# Fitting a minibinder to the strands and helix of FliN

An exposed strand poses a chemical problem: its backbone needs hydrogen-bond partners, while its side chains need neighbors of suitable shape and charge. This site on the flagellar motor switch protein FliN, from Rhodobacterales, combines such strands with a short helix and charged loops. All structures and binding effects described here, however plausible, are computed predictions and have not been measured.

The target sequence: MDDTTAAPRPKTDTPLTQVPIEITVSVGRARPLVRDLLKLDEGSVLTLDKSLDDPVELFVGDRLIGIGVLEVVEEGEAARLAVRLTEVADMSGRS

The starting 75-residue minibinder: SMRFVFSPAAVDLTKYFVREGGKGTRTVTDKDGNVYRFIPDLPKTDDEDAEVEYSVFIDLRTGNPILVLRPPPPQ

Here is the predicted structure of the unmutated complex.
Amino acid sequence: MDDTTAAPRPKTDTPLTQVPIEITVSVGRARPLVRDLLKLDEGSVLTLDKSLDDPVELFVGDRLIGIGVLEVVEEGEAARLAVRLTEVADMSGRS
Amino acid sequence: SMRFVFSPAAVDLTKYFVREGGKGTRTVTDKDGNVYRFIPDLPKTDDEDAEVEYSVFIDLRTGNPILVLRPPPPQ
């Protein structure tokens, strides 16, 4: 009888993304050189393959929930990224 | 193309840990207490001139970037 994995999961890197209400936006891809990746620091620039005009996809976990466009929203001194939804997937619990 | 700028609140990628076996999510806390989530395995290559492809996401709740290492495309 071999061991069952008795190790507590919190110590073995349980993904924090198991929180069910994280919304993420796919903004594109980057292809840095390895040497540039190793040199990334405060203020470094990672170039994406998309423009701001390009539509972006919104996800909860792995599930697509909508399509939108990126906007920069200025609130006082801070600029923030926001997404204006242009399409919303039907993700209700009803089918 | 869109430029993604790491600010002082952003994570110093040179300090992140790559878990061997490749399935974990890494979180890093900066000196201001902001928590970032990354899922990067560093490439297994000695070639500093090689390109590494990441899919880039933004967590809308925090504004944090999330970099996910993509498998290379088929040759």
């Amino acid at each position: 009888m071999d061991d069952t994995t008795a190790a507590p999961r919190p110590k073995t890197d349980t993904p924090l993304t198991q929180v069910p209400i994280e919304i993420t936006v796919s903004v594109g891809r980057a292809r840095p050189l390895v040497r540039d990746l190793l040199k990334l620091d405060e203020g470094s620039v990672l170039t994406l393959d998309k423009s701001l005009d390009d539509p972006v996809e919104l996800f909860v976990g792995d599930r697509l929930i909508g399509i939108g466009v990126l906007e920069v929203v200025e609130e006082g001194e801070a600029a923030r990224l926001a997404v204006r939804l242009t399409e919303v997937a039907d993700m209700s619990g009803r089918s | 193309s869109m430029r993604f700028v790491f600010s002082p609140a952003a994570v110093d990628l040179t300090k992140y840990f790559v878990r061997e076996g490749g399935k974990g999510t890494r979180t890093v806390t900066d000196k201001d207490g902001n928590v970032y989530r990354f899922i990067p395995d560093l490439p297994k290559t000695d070639d500093e001139d090689a390109e590494v492809e990441y899919s880039v996401f933004i967590d809308l709740r925090t504004g944090n970037p999330i970099l996910v290492l993509r498998p290379p495309p088929p040759q």

Each mutant is compared with the parent sequence, the best design up to that point. Target residues are marked as such, and all others belong to the binder.

## The central strand and its approach loop

The first mutant changes G to S at position 24, V to E at 52 and F to L at 57. G24 has no steady target contact, V52 bonds to the backbone of target P32, and F57 rests against target V25, S26 and F59. Are these edits predicted to be neutral for binding?

Result: No, they are strongly detrimental, and the mutant cannot be placed reliably on FliN. Added charge at 52 or loss of the ring at 57 could be responsible.

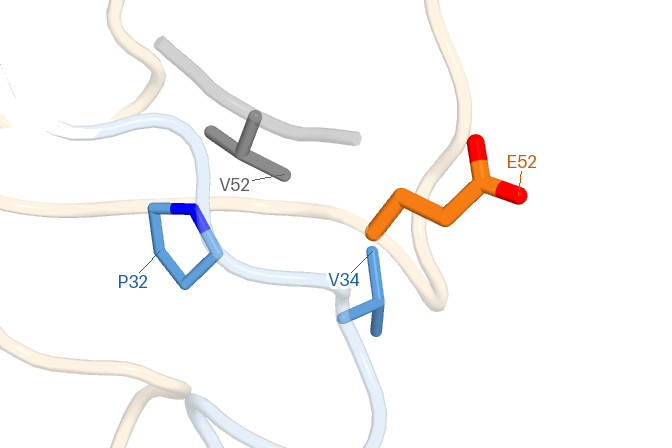
V to E at position 52, overlaid on the parent's pose, with the old side chain gray, the new one orange and target P32 and V34 blue. These views use one predicted model apiece and draw its polar contacts as dashes; some don't hold up in repeat predictions, and the text doesn't count them.

The next mutant repeats V to E at position 52, beside target P32, and adds R to Y at the noncontacting position 37 and F to I at 57, over the target's strands. Is it predicted to bind less well than the parent sequence?

Result: Yes, less well, again without a trustworthy pose. Both mutants gain E52 and lose F57, which casts suspicion on those changes without separating them.

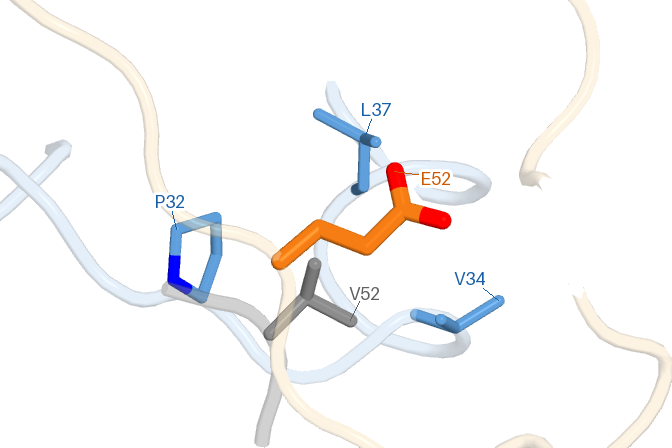
V to E at position 52, with target P32, V34 and L37.

## The facing helices

In the binder's helix, the edits are P to R at position 8 and T to I at 14. P8 touches target E42, while T14 has no steady partner. Is this mutant expected to bind worse?

Result: No, far better, and it becomes the parent sequence. R8 still touches target E42, and I14 meets target L37 and L40. The pose shifts, adding contacts from the binder's N-terminal segment to target G43, S44 and K50, though R61 loses its salt bridge to target E22. Isoleucine plausibly suits the leucines better than polar threonine, and removing proline may help the backbone adjust, but neither edit is tested alone.

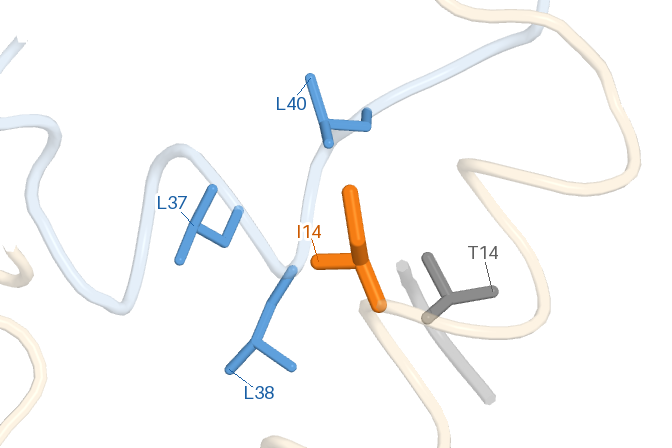
T to I at position 14, with target L37, L38 and L40.

## The N-terminal strand and surrounding loops

Now take F to L at position 6 and E to L at 48. F6 lies against target L40, S44 and L46, and E48 against target R35. If these edits were made, would predicted binding suffer?

Result: No, it would hold steady, and the parent sequence stays. L6 still reaches both target leucines, and both positions keep their backbone hydrogen bonds, suggesting that the ring and the charge are dispensable.

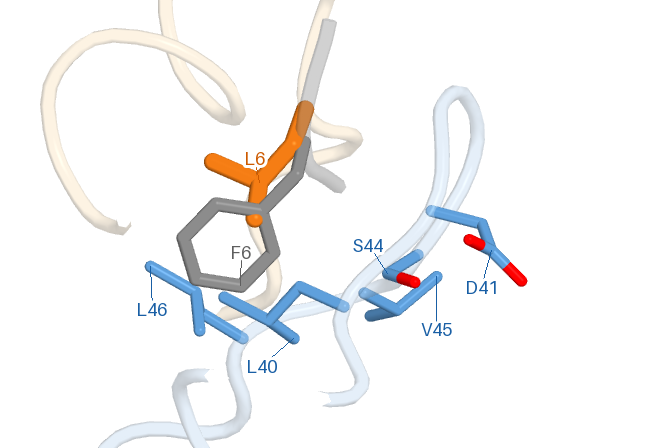
F to L at position 6, with target L40, S44 and L46.

Next come M to L at position 2 and P to R at 72. M2 nestles among target L48, K50, S51 and L52, and P72 touches target R31. Is the pair neutral for predicted binding?

Result: Yes, neutral, and it is not kept. L2 preserves those contacts and adds target V27, as befits a similarly sized hydrophobic residue. R72 approaches the like charge of target R31 without evident net cost.

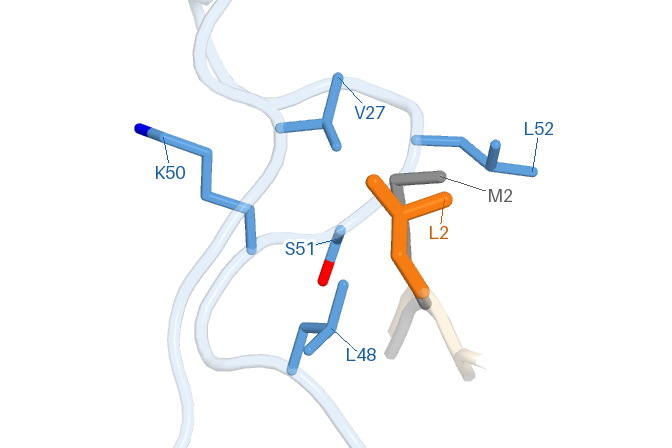
M to L at position 2, with target V27, L48 and L52.

Another mutant changes F to W at position 6, S to F at 7 and E to D at 51. F6 bonds to the backbone of target G43 and S44, S7 grazes target E42, and E51 forms a salt bridge with target R31. Is it predicted to bind less well?

Result: Yes, far less well, with no dependable pose. Adjacent bulky rings may disrupt the strand pairing, but no contacts are available to confirm this.

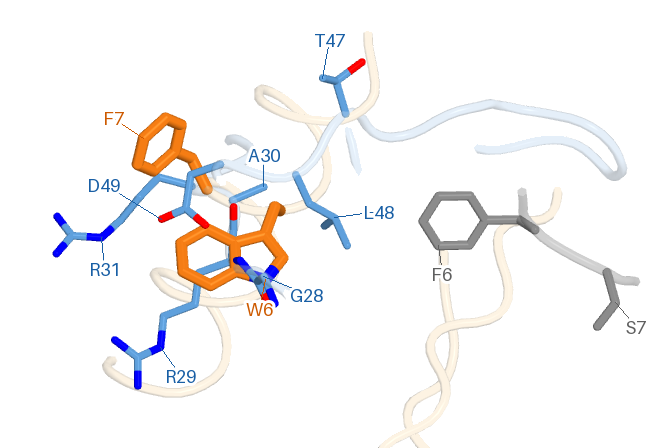
F to W at position 6 and S to F at 7, overlaid on the parent's pose, with target G28 to R31 and T47 to D49.

## The central strand and its flanks

Consider R to G at position 3, I to W at 14 and L to Q at 60. R3 touches target V45 and T47, I14 covers target L37 and L40, and L60 meets target I23, V25 and V83. Is this mutant expected to bind worse?

Result: Yes, far worse. G3 only skims the target, and Q60 loses target V25 and V83. W14 still reaches the leucines, but neighboring K15 loses its hydrogen bonds to target L38 and L40. Lost packing, a polar amide in a greasy patch and crowding at the helix could all contribute.

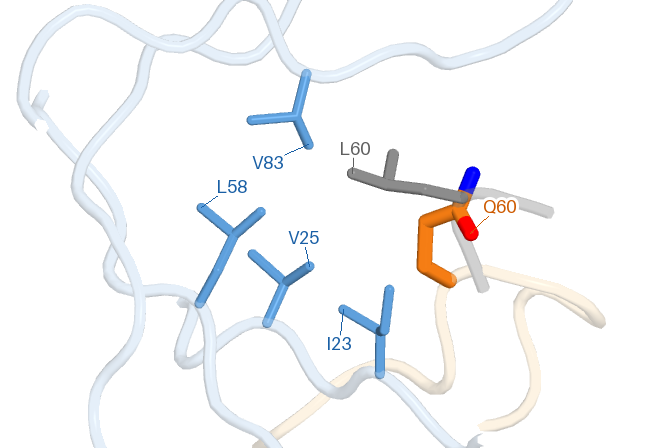
L to Q at position 60, with target I23, V25 and V83.

The edits E to I at position 51 and P to K at 72 replace residues that touch target R31, E51 through a salt bridge. Would predicted binding suffer?

Result: No, it would stay level, leaving the parent sequence in place. I51 touches the arginine without pairing charges, and K72 has no lasting contact. That salt bridge appears optional.

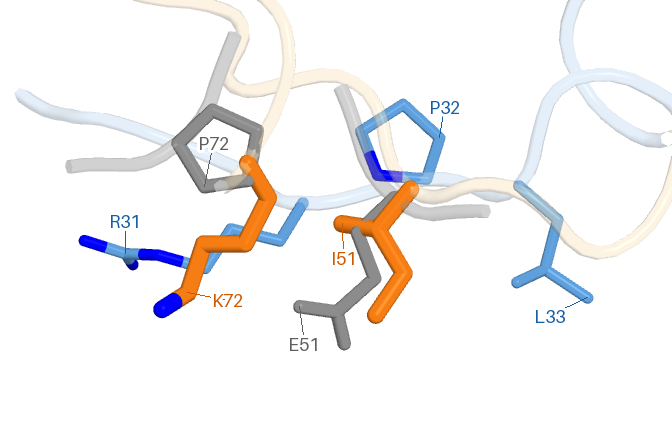
E to I at position 51 and P to K at 72, with target R31, P32 and L33.

Now combine M to Y at position 2, E to W at 51 and F to V at 57. M2 lies along the target's L48 to L52 loop, E51 pairs with target R31, and F57 covers target T24 to S26 and F59. Is the combination predicted to be neutral?

Result: No, it is detrimental. Y2 trades target S51 for V27, W51 lies on target R31 and L33, and V57 no longer reaches target F59. Every mutant with a smaller residue at 57 has fared worse, suggesting that the ring matters, though other edits always accompany its loss.

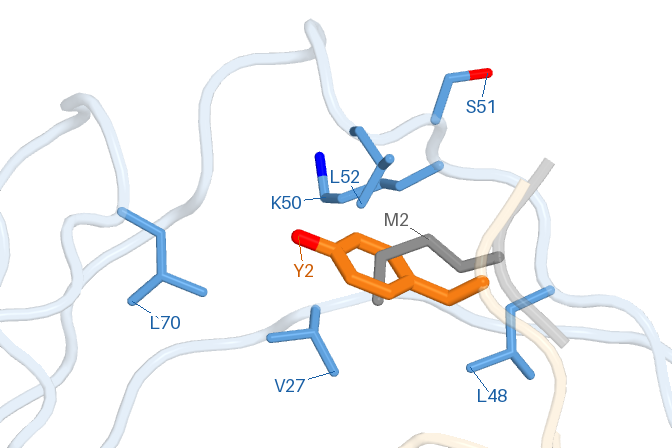
M to Y at position 2, with target V27, L48 and L52.

The next edits are A to V at position 50, R to W at 61 and L to V at 69. A50 and R61 bond to the target backbone at V34 and I21 respectively, while L69 brushes target L37. Is binding predicted to be weaker?

Result: No, about equal, and the edits are set aside. V50 keeps its backbone bond, W61 grazes target I23, and V69 loses contact. These side chains seem peripheral.

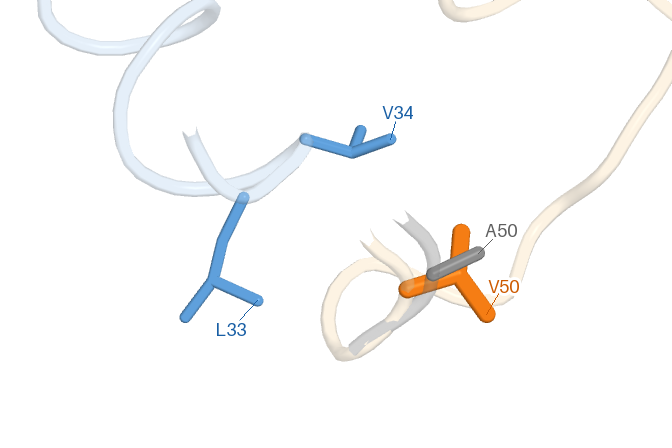
A to V at position 50, with target L33 and V34.

## Around the target's helix

This mutant changes F to L at positions 4 and 6, and Y to I at 54. F4 pairs with the backbone of target L46, F6 touches target L40, S44 and L46, and Y54 touches target P32 and L46. Is it expected to bind worse?

Result: No, better, and it becomes the parent sequence. The backbone bonds persist, L6 packs only against target L40, and I54 adds target L37. Smaller aliphatic residues may fit this leucine-rich surface more easily. Since L6 appeared earlier in a neutral mutant, positions 4 and 54 are likelier sources of the gain.

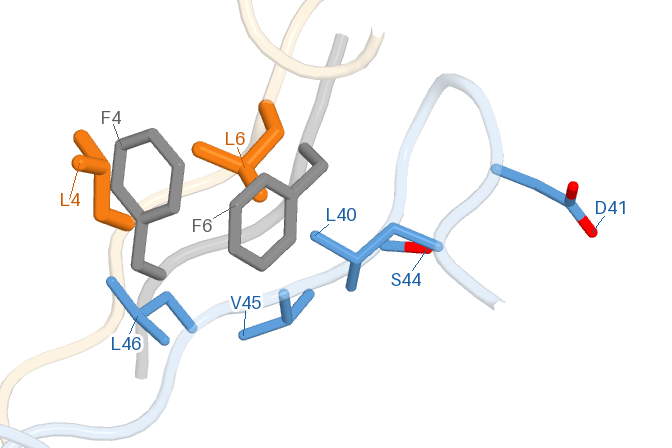
F to L at positions 4 and 6, with target L40, S44 and L46.

Next are E to S at position 48 and D to L at 49. E48 touches target R35 and bonds to its backbone, while D49 pairs with its charge. Would predicted binding suffer?

Result: No, it would hold steady, and the parent sequence stays. S48 retains the backbone bond, and L49 leans on the arginine, perhaps offsetting the lost salt bridge.

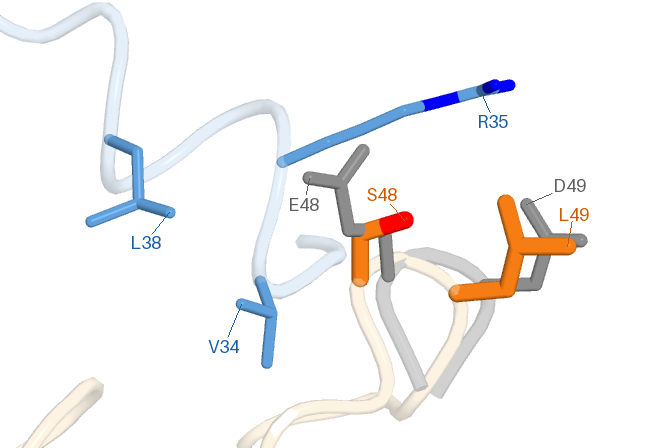
E to S at position 48 and D to L at 49, with target V34, R35 and L38.

Take R to M at position 3, R to K at 8 and A to F at 50, where the old residues meet target V45, E42 and V34 respectively. Are these edits neutral for predicted binding?

Result: Yes, neutral, and none is kept. M3 adds target T47, K8 stays beside target E42, and F50 packs against target V34. The extra contacts bring no evident gain.

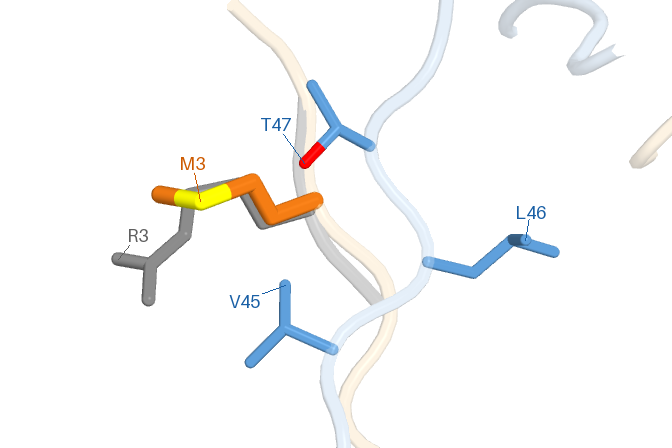
R to M at position 3, with target V45, L46 and T47.

## The N-terminus and the target loop beside it

Now change M to I at position 2, L to Y at 6 and V to L at 18. M2 contacts target V27 and the L48 to L52 loop, L6 touches target L40, and V18 meets target L37 and L38. Is this mutant predicted to bind less well?

Result: Yes, less well. I2 and L18 keep the same partners and Y6 adds packing against target S44 and L46, while I14 loses target L40. Phenylalanine is tolerated at 6, so tyrosine's hydroxyl is a possible cause, but the contacts give no clear explanation.

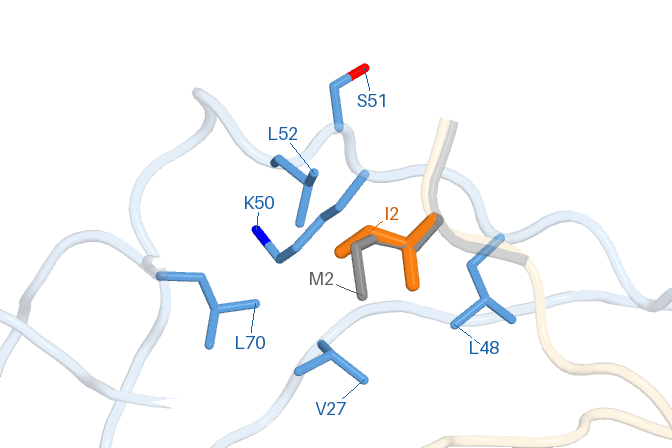
M to I at position 2, with target V27, L48 and L52.

Another mutant pairs M to L at position 2, against that same target loop, with F to L at 17, which has no steady target contact. Is it expected to bind worse?

Result: No, about equally, so the parent sequence remains. L2 reproduces methionine's contacts and L17 stays off the interface, which probably explains the tie.

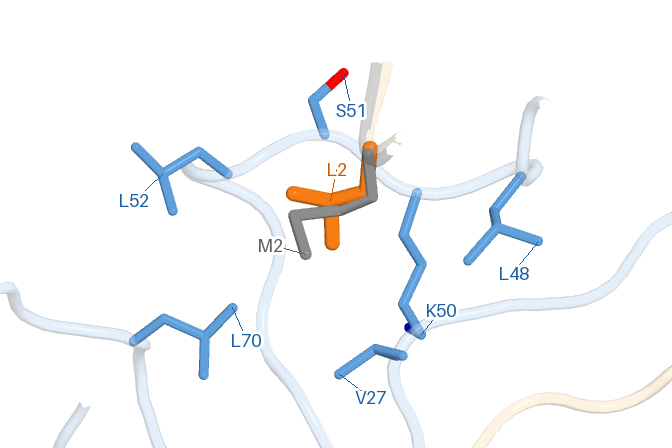
M to L at position 2, with target V27, K50 and S51.

Consider S to F at position 1, L to V at 4 and V to W at 52. S1 skims the target around T47, L4 pairs with target L46, and V52 bonds to target P32 and touches L37. Would predicted binding suffer?

Result: Yes, it would. F1, V4 and W52 gain packing against target T47, L48 and V34 respectively, but R19, I54 and S55 lose theirs against target L38, L37 and R29. The bulky tryptophan may displace its neighbors, although its effect is not isolated.

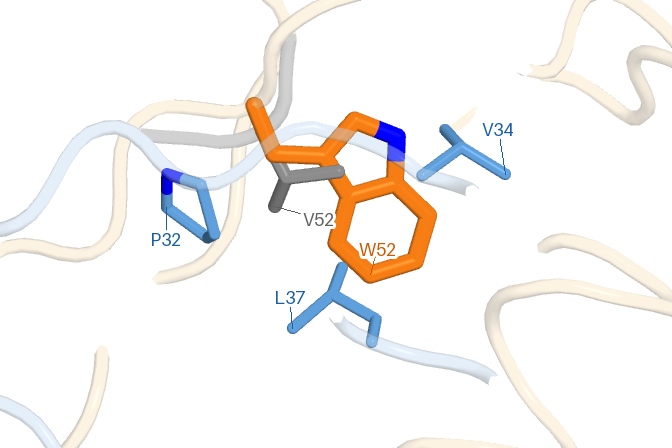
V to W at position 52, with target P32, V34 and L37.

Next come M to P at position 2, E to L at 48 and D to E at 59. M2 bonds to the backbone of target L48 and K50, E48 touches target R35, and D59 sits near the like charge of target E22. Is the change predicted to be neutral?

Result: No, it is detrimental. Contacts at 48 and 59 persist, but P2 loses the bond to target K50 and the packing against target V27 and L48. Proline has no backbone NH to donate, making it the likeliest cause.

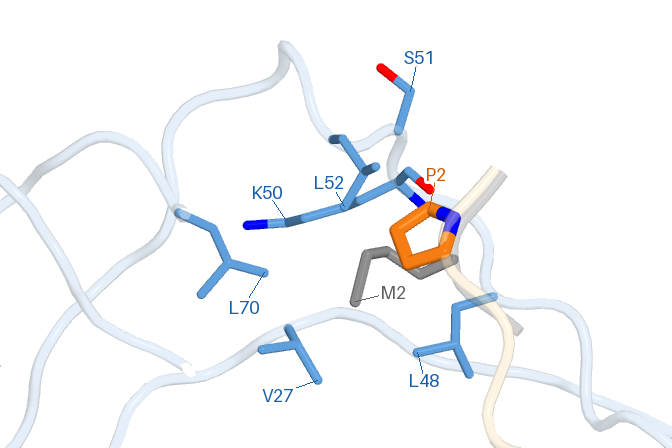
M to P at position 2, with target V27, L48 and K50.

This mutant combines M to L at position 2, S to R at 55 and P to R at 72. M2 occupies its usual loop site, S55 hydrogen-bonds to target R29, and P72 grazes target R31. Is it predicted to bind less well?

Result: No, just as well, and the parent sequence stays. L2 keeps methionine's contacts, R55 touches target R29 without the hydrogen bond, and R72 has no steady partner. The serine's bond appears dispensable.

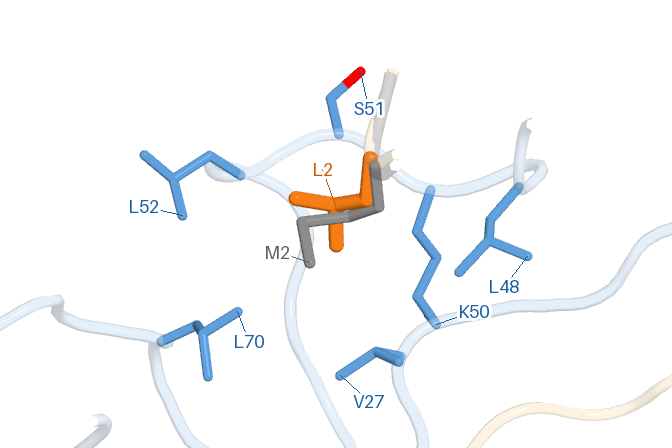
M to L at position 2, with target L48, L52 and L70.

## The whole interface

The best design carries F to L at positions 4 and 6, P to R at 8, T to I at 14 and Y to I at 54. It is predicted to bind far better than the start, with a confidently modelled interface.

Its sequence: SMRLVLSRAAVDLIKYFVREGGKGTRTVTDKDGNVYRFIPDLPKTDDEDAEVEISVFIDLRTGNPILVLRPPPPQ

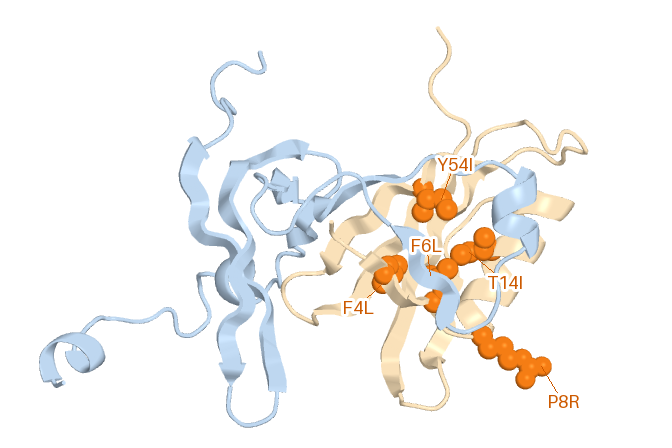
The final complex, with the target pale blue, the binder pale orange and side chains that differ from the start as orange spheres.

The predictions favor a binder that pairs backbones with FliN along positions 2 to 6 and 48 to 60, then covers the adjoining hydrophobic surface. They favor methionine or leucine at 2, leucine at 4 and 6, and isoleucine at 14 and 54, both against target L37. Arginine or lysine suits position 8. Judging from combined edits, they also favor keeping valine at 52, phenylalanine at 57 and leucine at 60. Side chains at 48 to 51 and 72 are more forgiving.

The predictions disfavor mutants with proline at 2, glycine at 3, tyrosine or tryptophan at 6, tryptophan at 14, glutamate or tryptophan at 52, a smaller residue at 57 or glutamine at 60, though none of these is tested alone. Overall, they favor intact backbone pairing and well-sized hydrophobic side chains over added bulk.